# Side-chain preferences of a minibinder against a clostridial DUF6385 protein

A phenylalanine, set in an aspartate-rich loop with its backbone open to hydrogen bonding, marked the site examined here. The target was a DUF6385 domain-containing protein from Clostridia, possibly represented by a single domain.

Target sequence: MPNFSVFNLDADVLRTKIFGSENTAIRTDADGRLEIRNISDPVTVTATNLDIRDLSANQDNLLAFGFDGADVQPVRTDADGRLEIRNISDPVTVTGSIQITPTFTEINYIDVDTDDSFTGLDYVDTSTQNMYTFYVYNKGDNPVDIRLDISPDQVTYFTDVAARTLTSGTTDTFVAKTFLRYTRIAYKSTLPGNSTTIDVFFQTQAI

Starting binder sequence: SSLAAEARELTKRAGAHKDRLLAENPDPNDPEIQRAQQLQMQGNRAYQEMKKGPISPEREAEVRQLMAELRQLLQ

Co-folded model of the target and the binder:
């Protein structure tokens, strides 16, 4: 137990050290601020404004999610990072210039042998096509009769372009005059027993 | 192949059968004429396919059934 007294003769000059349980003075930094190693309980922080650094592609990743009514789903991109959109349920209003790229499709029937009765190539569904043409080349030695048929159902037909004779080594084109869903050419040998061989090129565009 | 030759022959006979029916009844919507034309078209497609090269076993089975239907049409 101490048996001495300490007197402070000038209250304005007294400096006191505060010691903790380990007999170590409470620490301050060089500016006199208290050094705290741990705060064991949560600290509530409030701020009028929170200023954070700018997001950067090199340091930050953001995952965006949507809710489908049952589950959380990630926003999808393709391999190049483009947003994938399956449906736009409301009308989209477009202003300015629109470039429409036509869709081209072709079907080729190469080395088709003719016979003595009219037979059709398969009907092609032309319901969504703006322009389409059958090109026929008679590469055999005998004449061929070619017509164009149209059909609503692939069963009932109407001959829209009457038969024309295509002589050996010549070409012709056939385009429907009247729109129906299905279009074909049909062909036969002009001369019975005198088969030929044709190539048929069907080419079409849709906007 | 022998299947390709059969397809060509039966298709030719089906076309002639259809032409006879049309000569007697020039109604392209007649069910008998429509059936003959459909089988002729299918037979011709099968011939043109087989002329270009081998067909799958599944397609060959379909073609064999088509040949049976054509034989029934012509009998």
């Amino acid at each position: 137990m101490p048996n001495f007294s300490v007197f402070n003769l000038d209250a304005d000059v007294l400096r006191t050290k505060i010691f903790g349980s380990e007999n170590t003075a409470i620490r301050t930094d060089a500016d006199g601020r208290l050094e705290i190693r741990n705060i064991s309980d949560p600290v509530t922080v409030t701020a009028t404004n929170l200023d954070i650094r700018d997001l950067s592609a090199n340091q930050d990743n953001l995952l965006a999610f949507g809710f489908d009514g049952a589950d959380v789903q990630p926003v999808r991109t393709d391999a190049d990072g483009r947003l994938e959109i399956r449906n736009i349920s409301d009308p989209v209003t477009v202003t300015g210039s629109i470039q429409i790229t036509p869709t081209f499709t072709e079907i080729n029937y190469i080395d088709v042998d003719t016979d003595d009765s009219f037979t059709g190539l398969d009907y092609v569904d032309t319901s969504t096509q703006n322009m389409y043409t059958f090109y026929v080349y008679n590469k055999g030695d005998n004449p061929v009769d070619i017509r164009l048929d149209i059909s609503p159902d692939q069963v009932t037909y109407f001959t829209d372009v009457a038969a024309r004779t295509l002589t050996s080594g010549t070409t012709d084109t056939f385009v429907a005059k009247t729109f129906l869903r299905y279009t074909r050419i049909a062909y036969k040998s002009t001369l019975p027993g005198n088969s030929t061989t044709i190539d048929v090129f069907f080419q079409t565009q849709a906007i | 192949s022998s299947l390709a030759a059969e397809a060509r022959e039966l298709t030719k006979r089906a076309g002639a059968h259809k032409d006879r029916l049309l000569a007697e009844n020039p109604d392209p919507n007649d069910p008998e004429i429509q059936r003959a034309q459909q089988l002729q078209m299918q037979g011709n497609r099968a011939y043109q396919e087989m002329k270009k090269g081998p067909i799958s076993p599944e397609r060959e089975a379909e073609v064999r059934q088509l040949m049976a239907e054509l034989r029934q049409l012509l009998q």

The 75-residue binder met the target with two helices and the loop between them. Each design was compared with the baseline, the best design up to that point. All structures were computed rather than measured, so every effect on binding should be read as a prediction.

## 1. K52Q

In the starting binder, K52 on helix 2 hydrogen-bonded to the backbone of target I110. With K52Q set against this baseline, the predicted advantage went to the variant. Glutamine kept the same bond, so the contacts did not explain the gain, although they suggested that a positive charge was unnecessary here. K52Q was carried forward.

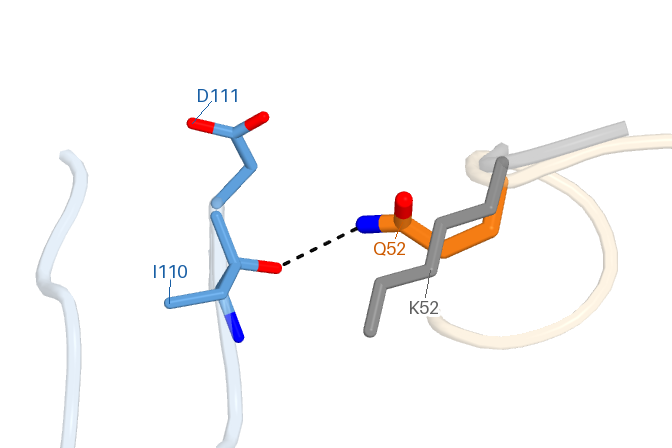
K52Q beside target I110 and D111, with the old side chain in gray, the new one in orange and target residues in blue. Dashes in these pictures mark polar contacts in a single prediction; the text counts only contacts that most of the models share.

## 2. A16D and Q40S

This design paired A16D on helix 1 with Q40S on helix 2. A16 had only grazed target S117, while Q40 had bonded to the backbone of target F118 and rested against T119. The variant was predicted to bind far less tightly than the baseline, and no reliable pose emerged. Serine may have been too short to reach F118, or aspartate unwelcome beside the acidic loop. Neither edit was isolated, and neither was kept.

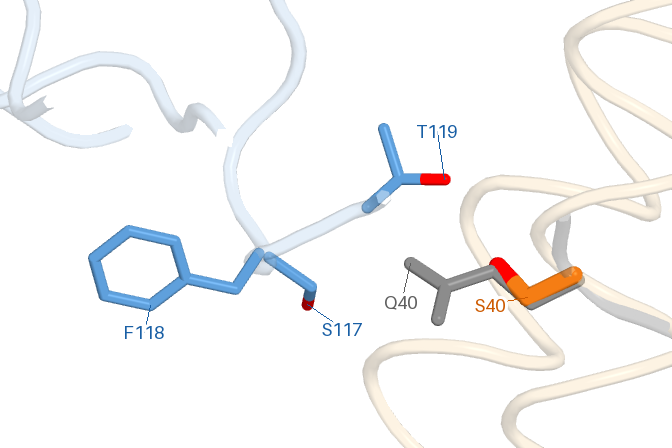
Q40S overlaid on the baseline pose, with target S117, F118 and T119.

## 3. K18R

Binder K18, on helix 1, hydrogen-bonded to the backbone of target F118. Following K18R, the target was expected to be bound far worse than by the baseline. Yet arginine preserved the bond and lay against F118, and binder Q40 gained a bond to target T119. These contacts left the loss unexplained. Lysine was retained.

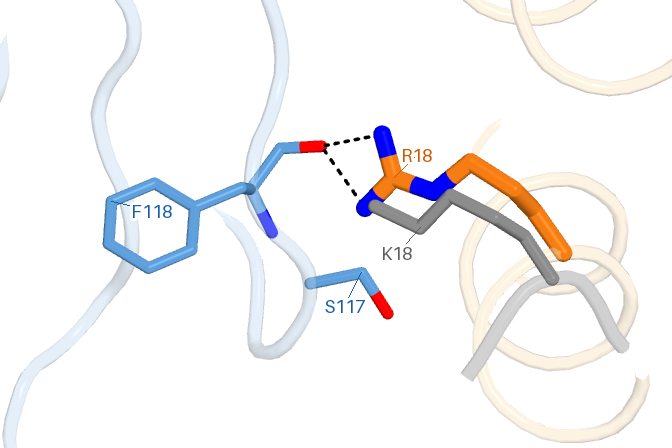
K18R with target S117 and F118.

## 4. K51H and Q52K

K51H replaced a helix 2 lysine that bonded to the backbone of target D111 and lay against D113 in a salt bridge. Q52K restored lysine opposite the backbone of target I110. In this binder, the pair sharply reduced predicted binding, and the complex could not be modelled with confidence. Q52K undid an earlier gain, while the shorter, mostly neutral histidine probably could not sustain the salt bridge. Both may have contributed, and both were dropped.

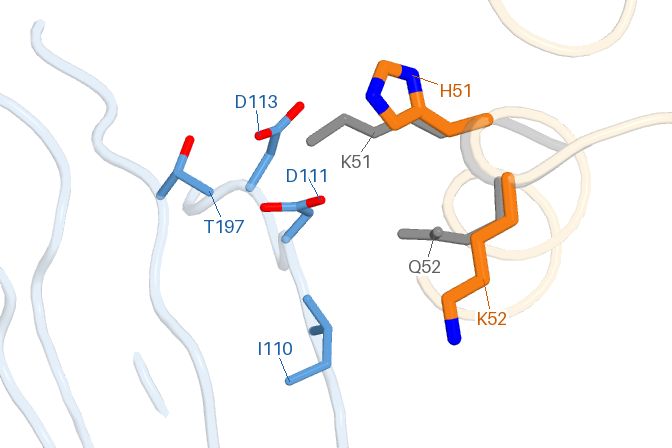
K51H and Q52K overlaid on the baseline pose, with target I110, D111 and D113.

## 5. Q48N

Binder Q48, on helix 2, rested on target V112 and hydrogen-bonded to the backbone of D113. With Q48N, predicted binding went down. Asparagine still touched V112 but lost the bond. Being one methylene shorter, it presumably fell short of the backbone while offering no extra nonpolar surface in return. The baseline stood.

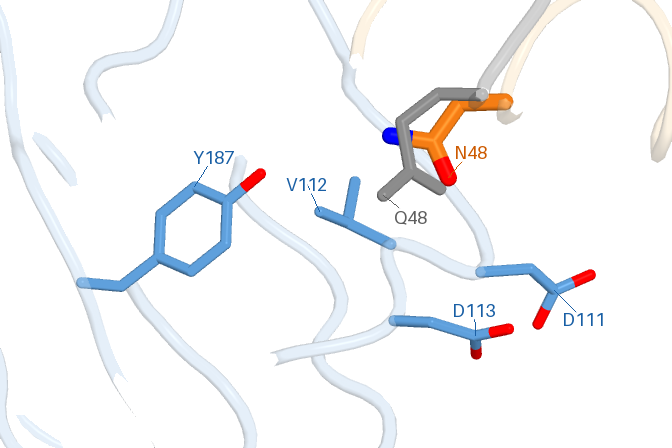
Q48N with target D111, V112, D113 and Y187.

## 6. R8F

On helix 1 of the baseline, R8 bonded to the backbone of target T114 and formed a salt bridge with D115. Between R8F and the baseline, the computed advantage lay heavily with the baseline. The variant had no dependable placement on the target, plausibly because a phenyl ring supplies neither the charge nor the hydrogen-bond donors suited to this acidic loop. Arginine stayed.

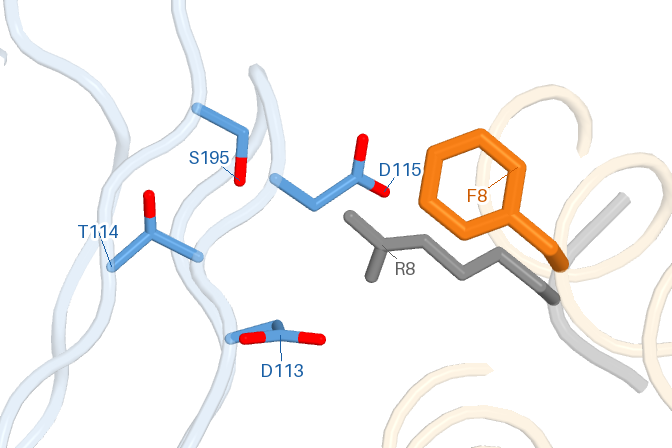
R8F with target D113, T114, D115 and S195.

## 7. Q38F

Q38F replaced a helix 2 glutamine that hydrogen-bonded to the backbone of target Q154. The modelled complex was less tightly bound than that of the baseline. Phenylalanine made no lasting contact with the target, so the edit appeared to give up a polar interaction without finding a surface for the ring. It was set aside.

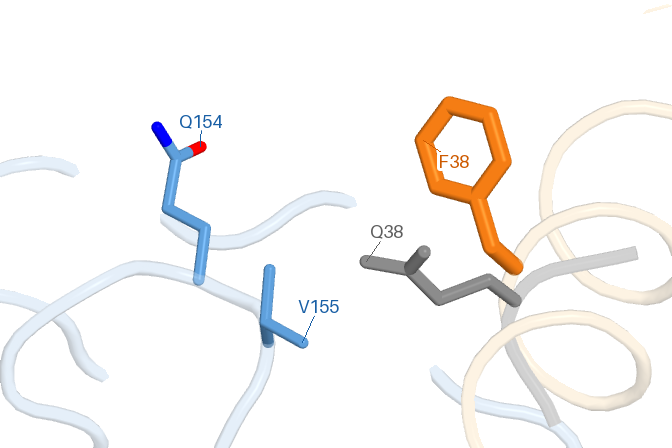
Q38F with target Q154 and V155.

## 8. E32P and Q48L

E32P and Q48L both fell on helix 2. E32 had no persistent target contact, whereas Q48 touched target V112 and bonded to the D113 backbone. Following these edits, the target was predicted to be bound better than by the baseline.

P32 likewise made no steady contact. L48 gave up the hydrogen bond but nestled against target Y109 as well as V112. Elsewhere, binder Q40 gained a bond to target T119 and binder M41 reached target Y123, while binder K51 stopped packing against target D113. Leucine may have suited the nonpolar patch well enough to offset the lost bond, as asparagine had not, and proline may have steadied the beginning of the helix. Neither could be credited alone, and both entered the baseline.

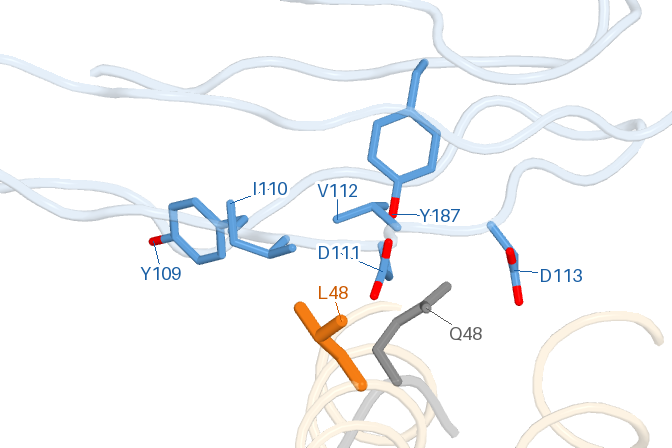
Q48L with target Y109, V112, D113 and neighbouring residues.

## 9. N44H

Binder N44, on helix 2, sat against target T119 and hydrogen-bonded to Y187. In this binder, N44H reduced predicted binding. Histidine kept both interactions and added packing against Y187, but binder L48 lost touch with target Y109. The larger ring may have disturbed the neighbouring fit. Asparagine was retained.

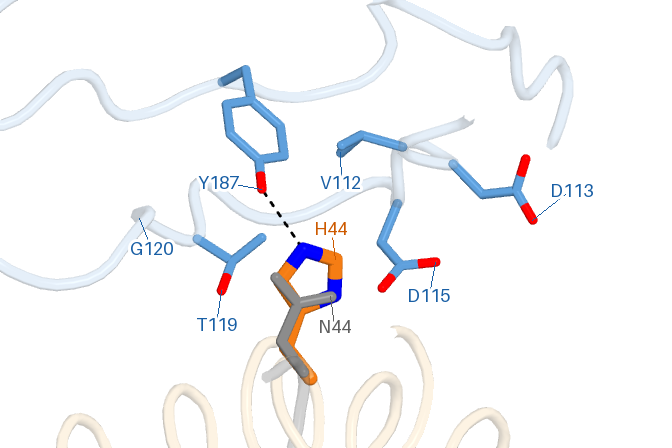
N44H with target T119, G120, Y187 and neighbouring residues.

## 10. Y47R

Binder Y47, on helix 2, lay against target D113 and hydrogen-bonded to it. With Y47R, computed binding fell. Despite its complementary charge, arginine only brushed D113, along with target V112 and Y187. Binder M41 also lost contact with target G120, and binder L48 with target Y109. The rigid tyrosine ring probably positioned a donor better than the flexible arginine could. The edit was not kept.

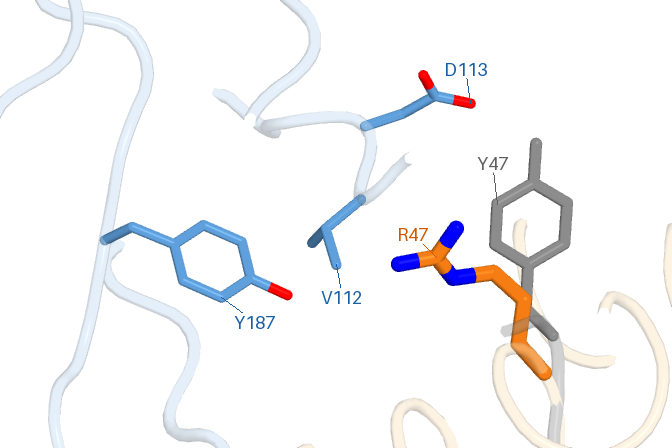
Y47R with target V112, D113 and Y187.

## 11. K12E and L48F

K12E reversed the charge of a helix 1 residue resting on target D115, and L48F enlarged the helix 2 side chain facing target Y109 and V112. Against the baseline, the pair was at a large predicted disadvantage and yielded no trustworthy pose. Glutamate may have been repelled by D115, or phenylalanine may have crowded the space that leucine occupied. The effects were not separated, and both edits were discarded.

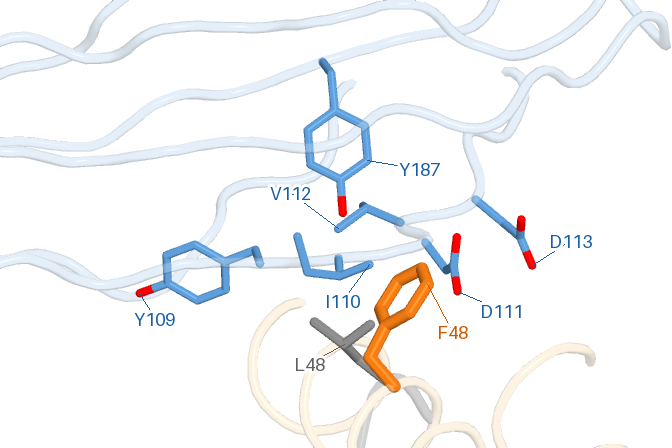
L48F overlaid on the baseline pose, with target Y109, V112 and neighbouring residues.

## 12. G15I

Binder G15, on helix 1, used its backbone to hydrogen-bond to target S117. The G15I variant was predicted to bind much less tightly than the baseline, and its position on the target was uncertain. Glycine likely let the helix approach the loop closely, leaving no room for a branched side chain. It was retained.

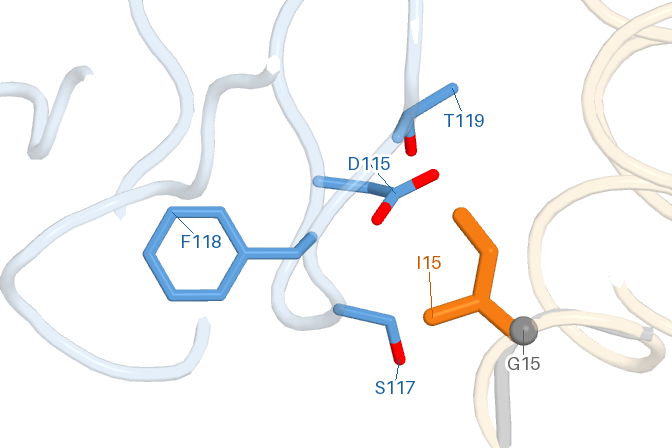
G15I overlaid on the baseline pose, with target D115, S117, F118 and T119.

## 13. R45V

Binder R45, on helix 2, lay along target D122 and formed a salt bridge with it. After R45V, the target was expected to be held far more weakly than by the baseline. No convincing arrangement of the complex was obtained. A short, uncharged valine presumably left D122 without its partner, and its branching may also have destabilized the helix. The baseline was unchanged.

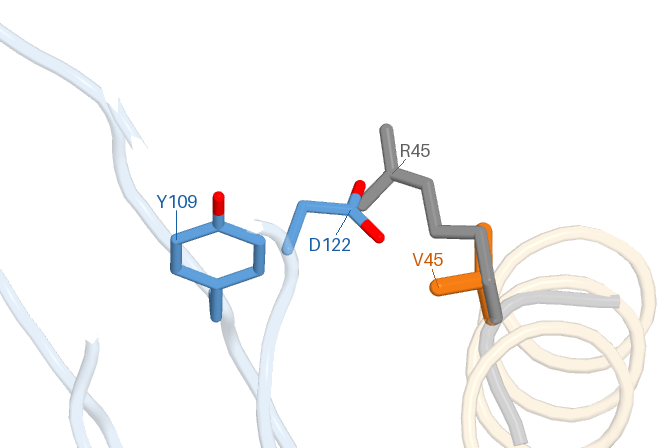
R45V overlaid on the baseline pose, with target Y109 and D122.

## 14. Q37D

Binder Q37, on helix 2, leaned on target Y157. In this binder, Q37D boosted predicted binding. Aspartate exchanged that contact for a salt bridge with target R184, a basic residue in an otherwise largely acidic site, and this pairing was the likely source of the gain.

Other contacts shifted too. Relative to the baseline, binder Q38 gained a bond to the target Q154 backbone, also seen in earlier designs, and binder M41 traded target G120 for D122. Binder Y47 and L48 lost their packing against target D113 and Y109, respectively. Q37D was carried forward.

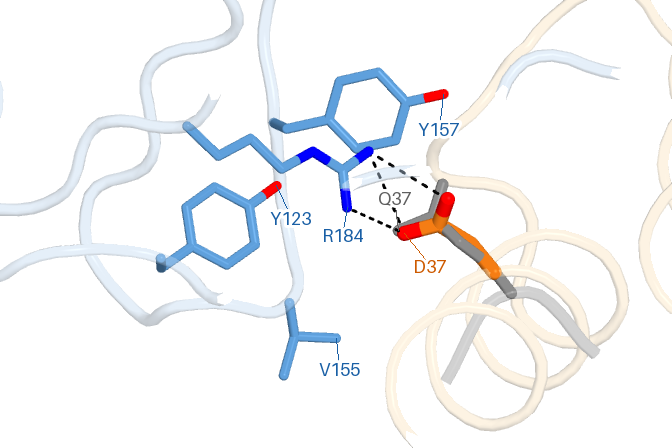
Q37D with target Y123, V155, Y157 and R184.

## 15. Q52D

Binder Q52, on helix 2, still hydrogen-bonded to the backbone of target I110. With Q52D, predicted binding stayed about the same. Aspartate made no stable target contact, which suggested that the bond contributed little. Together with K52Q, this implied that removing lysine mattered more than reaching I110. Glutamine was kept.

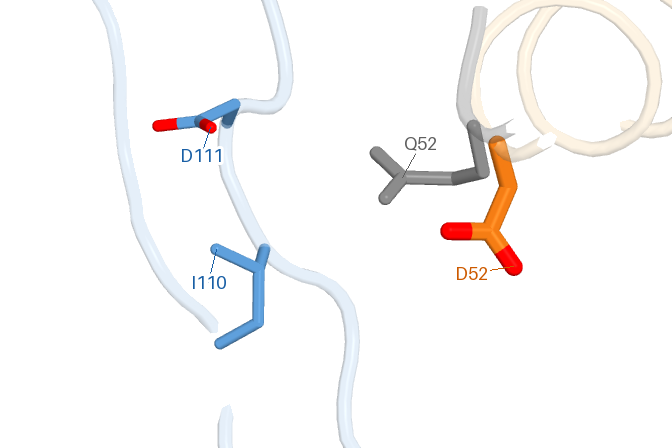
Q52D with target I110 and D111.

## The best design and what the target favored

Design 14 was the best overall. It carried E32P, Q37D, Q48L and K52Q, had a confidently modelled interface, and was predicted to bind far better than the starting binder.

Final binder sequence: SSLAAEARELTKRAGAHKDRLLAENPDPNDPPIQRADQLQMQGNRAYLEMKQGPISPEREAEVRQLMAELRQLLQ

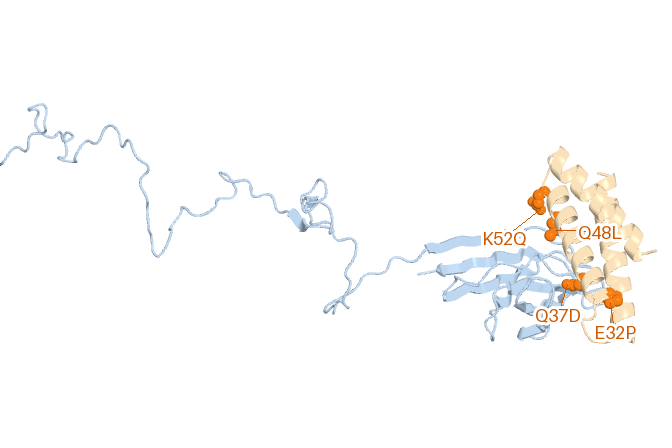
The whole final complex, with the target in pale blue, the binder in pale orange and side chains that differ from the start as orange spheres.

On binder helix 1, the predictions favored arginine at 8 for target T114 and D115, glycine at 15 beside target S117, and lysine specifically at 18 for the target F118 backbone.

On helix 2, they favored locally matched charges, with aspartate at 37 for target R184 and arginine at 45 for target D122. Neutral hydrogen-bonding side chains were preferred at binder Q38, N44 and Y47, facing target Q154, Y187 and D113, respectively. Support for binder K12, P32, Q40, K51 and a leucine at 48 against target V112 came only from paired edits and was less certain. Position 52 accepted glutamine or aspartate.

The predictions argued against removing the positive charges paired with target aspartates, adding bulk at 15, shortening 48 to asparagine, and replacing backbone-binding polar side chains with phenylalanine. Additional contacts alone, as with K18R and N44H, did not ensure better predicted binding.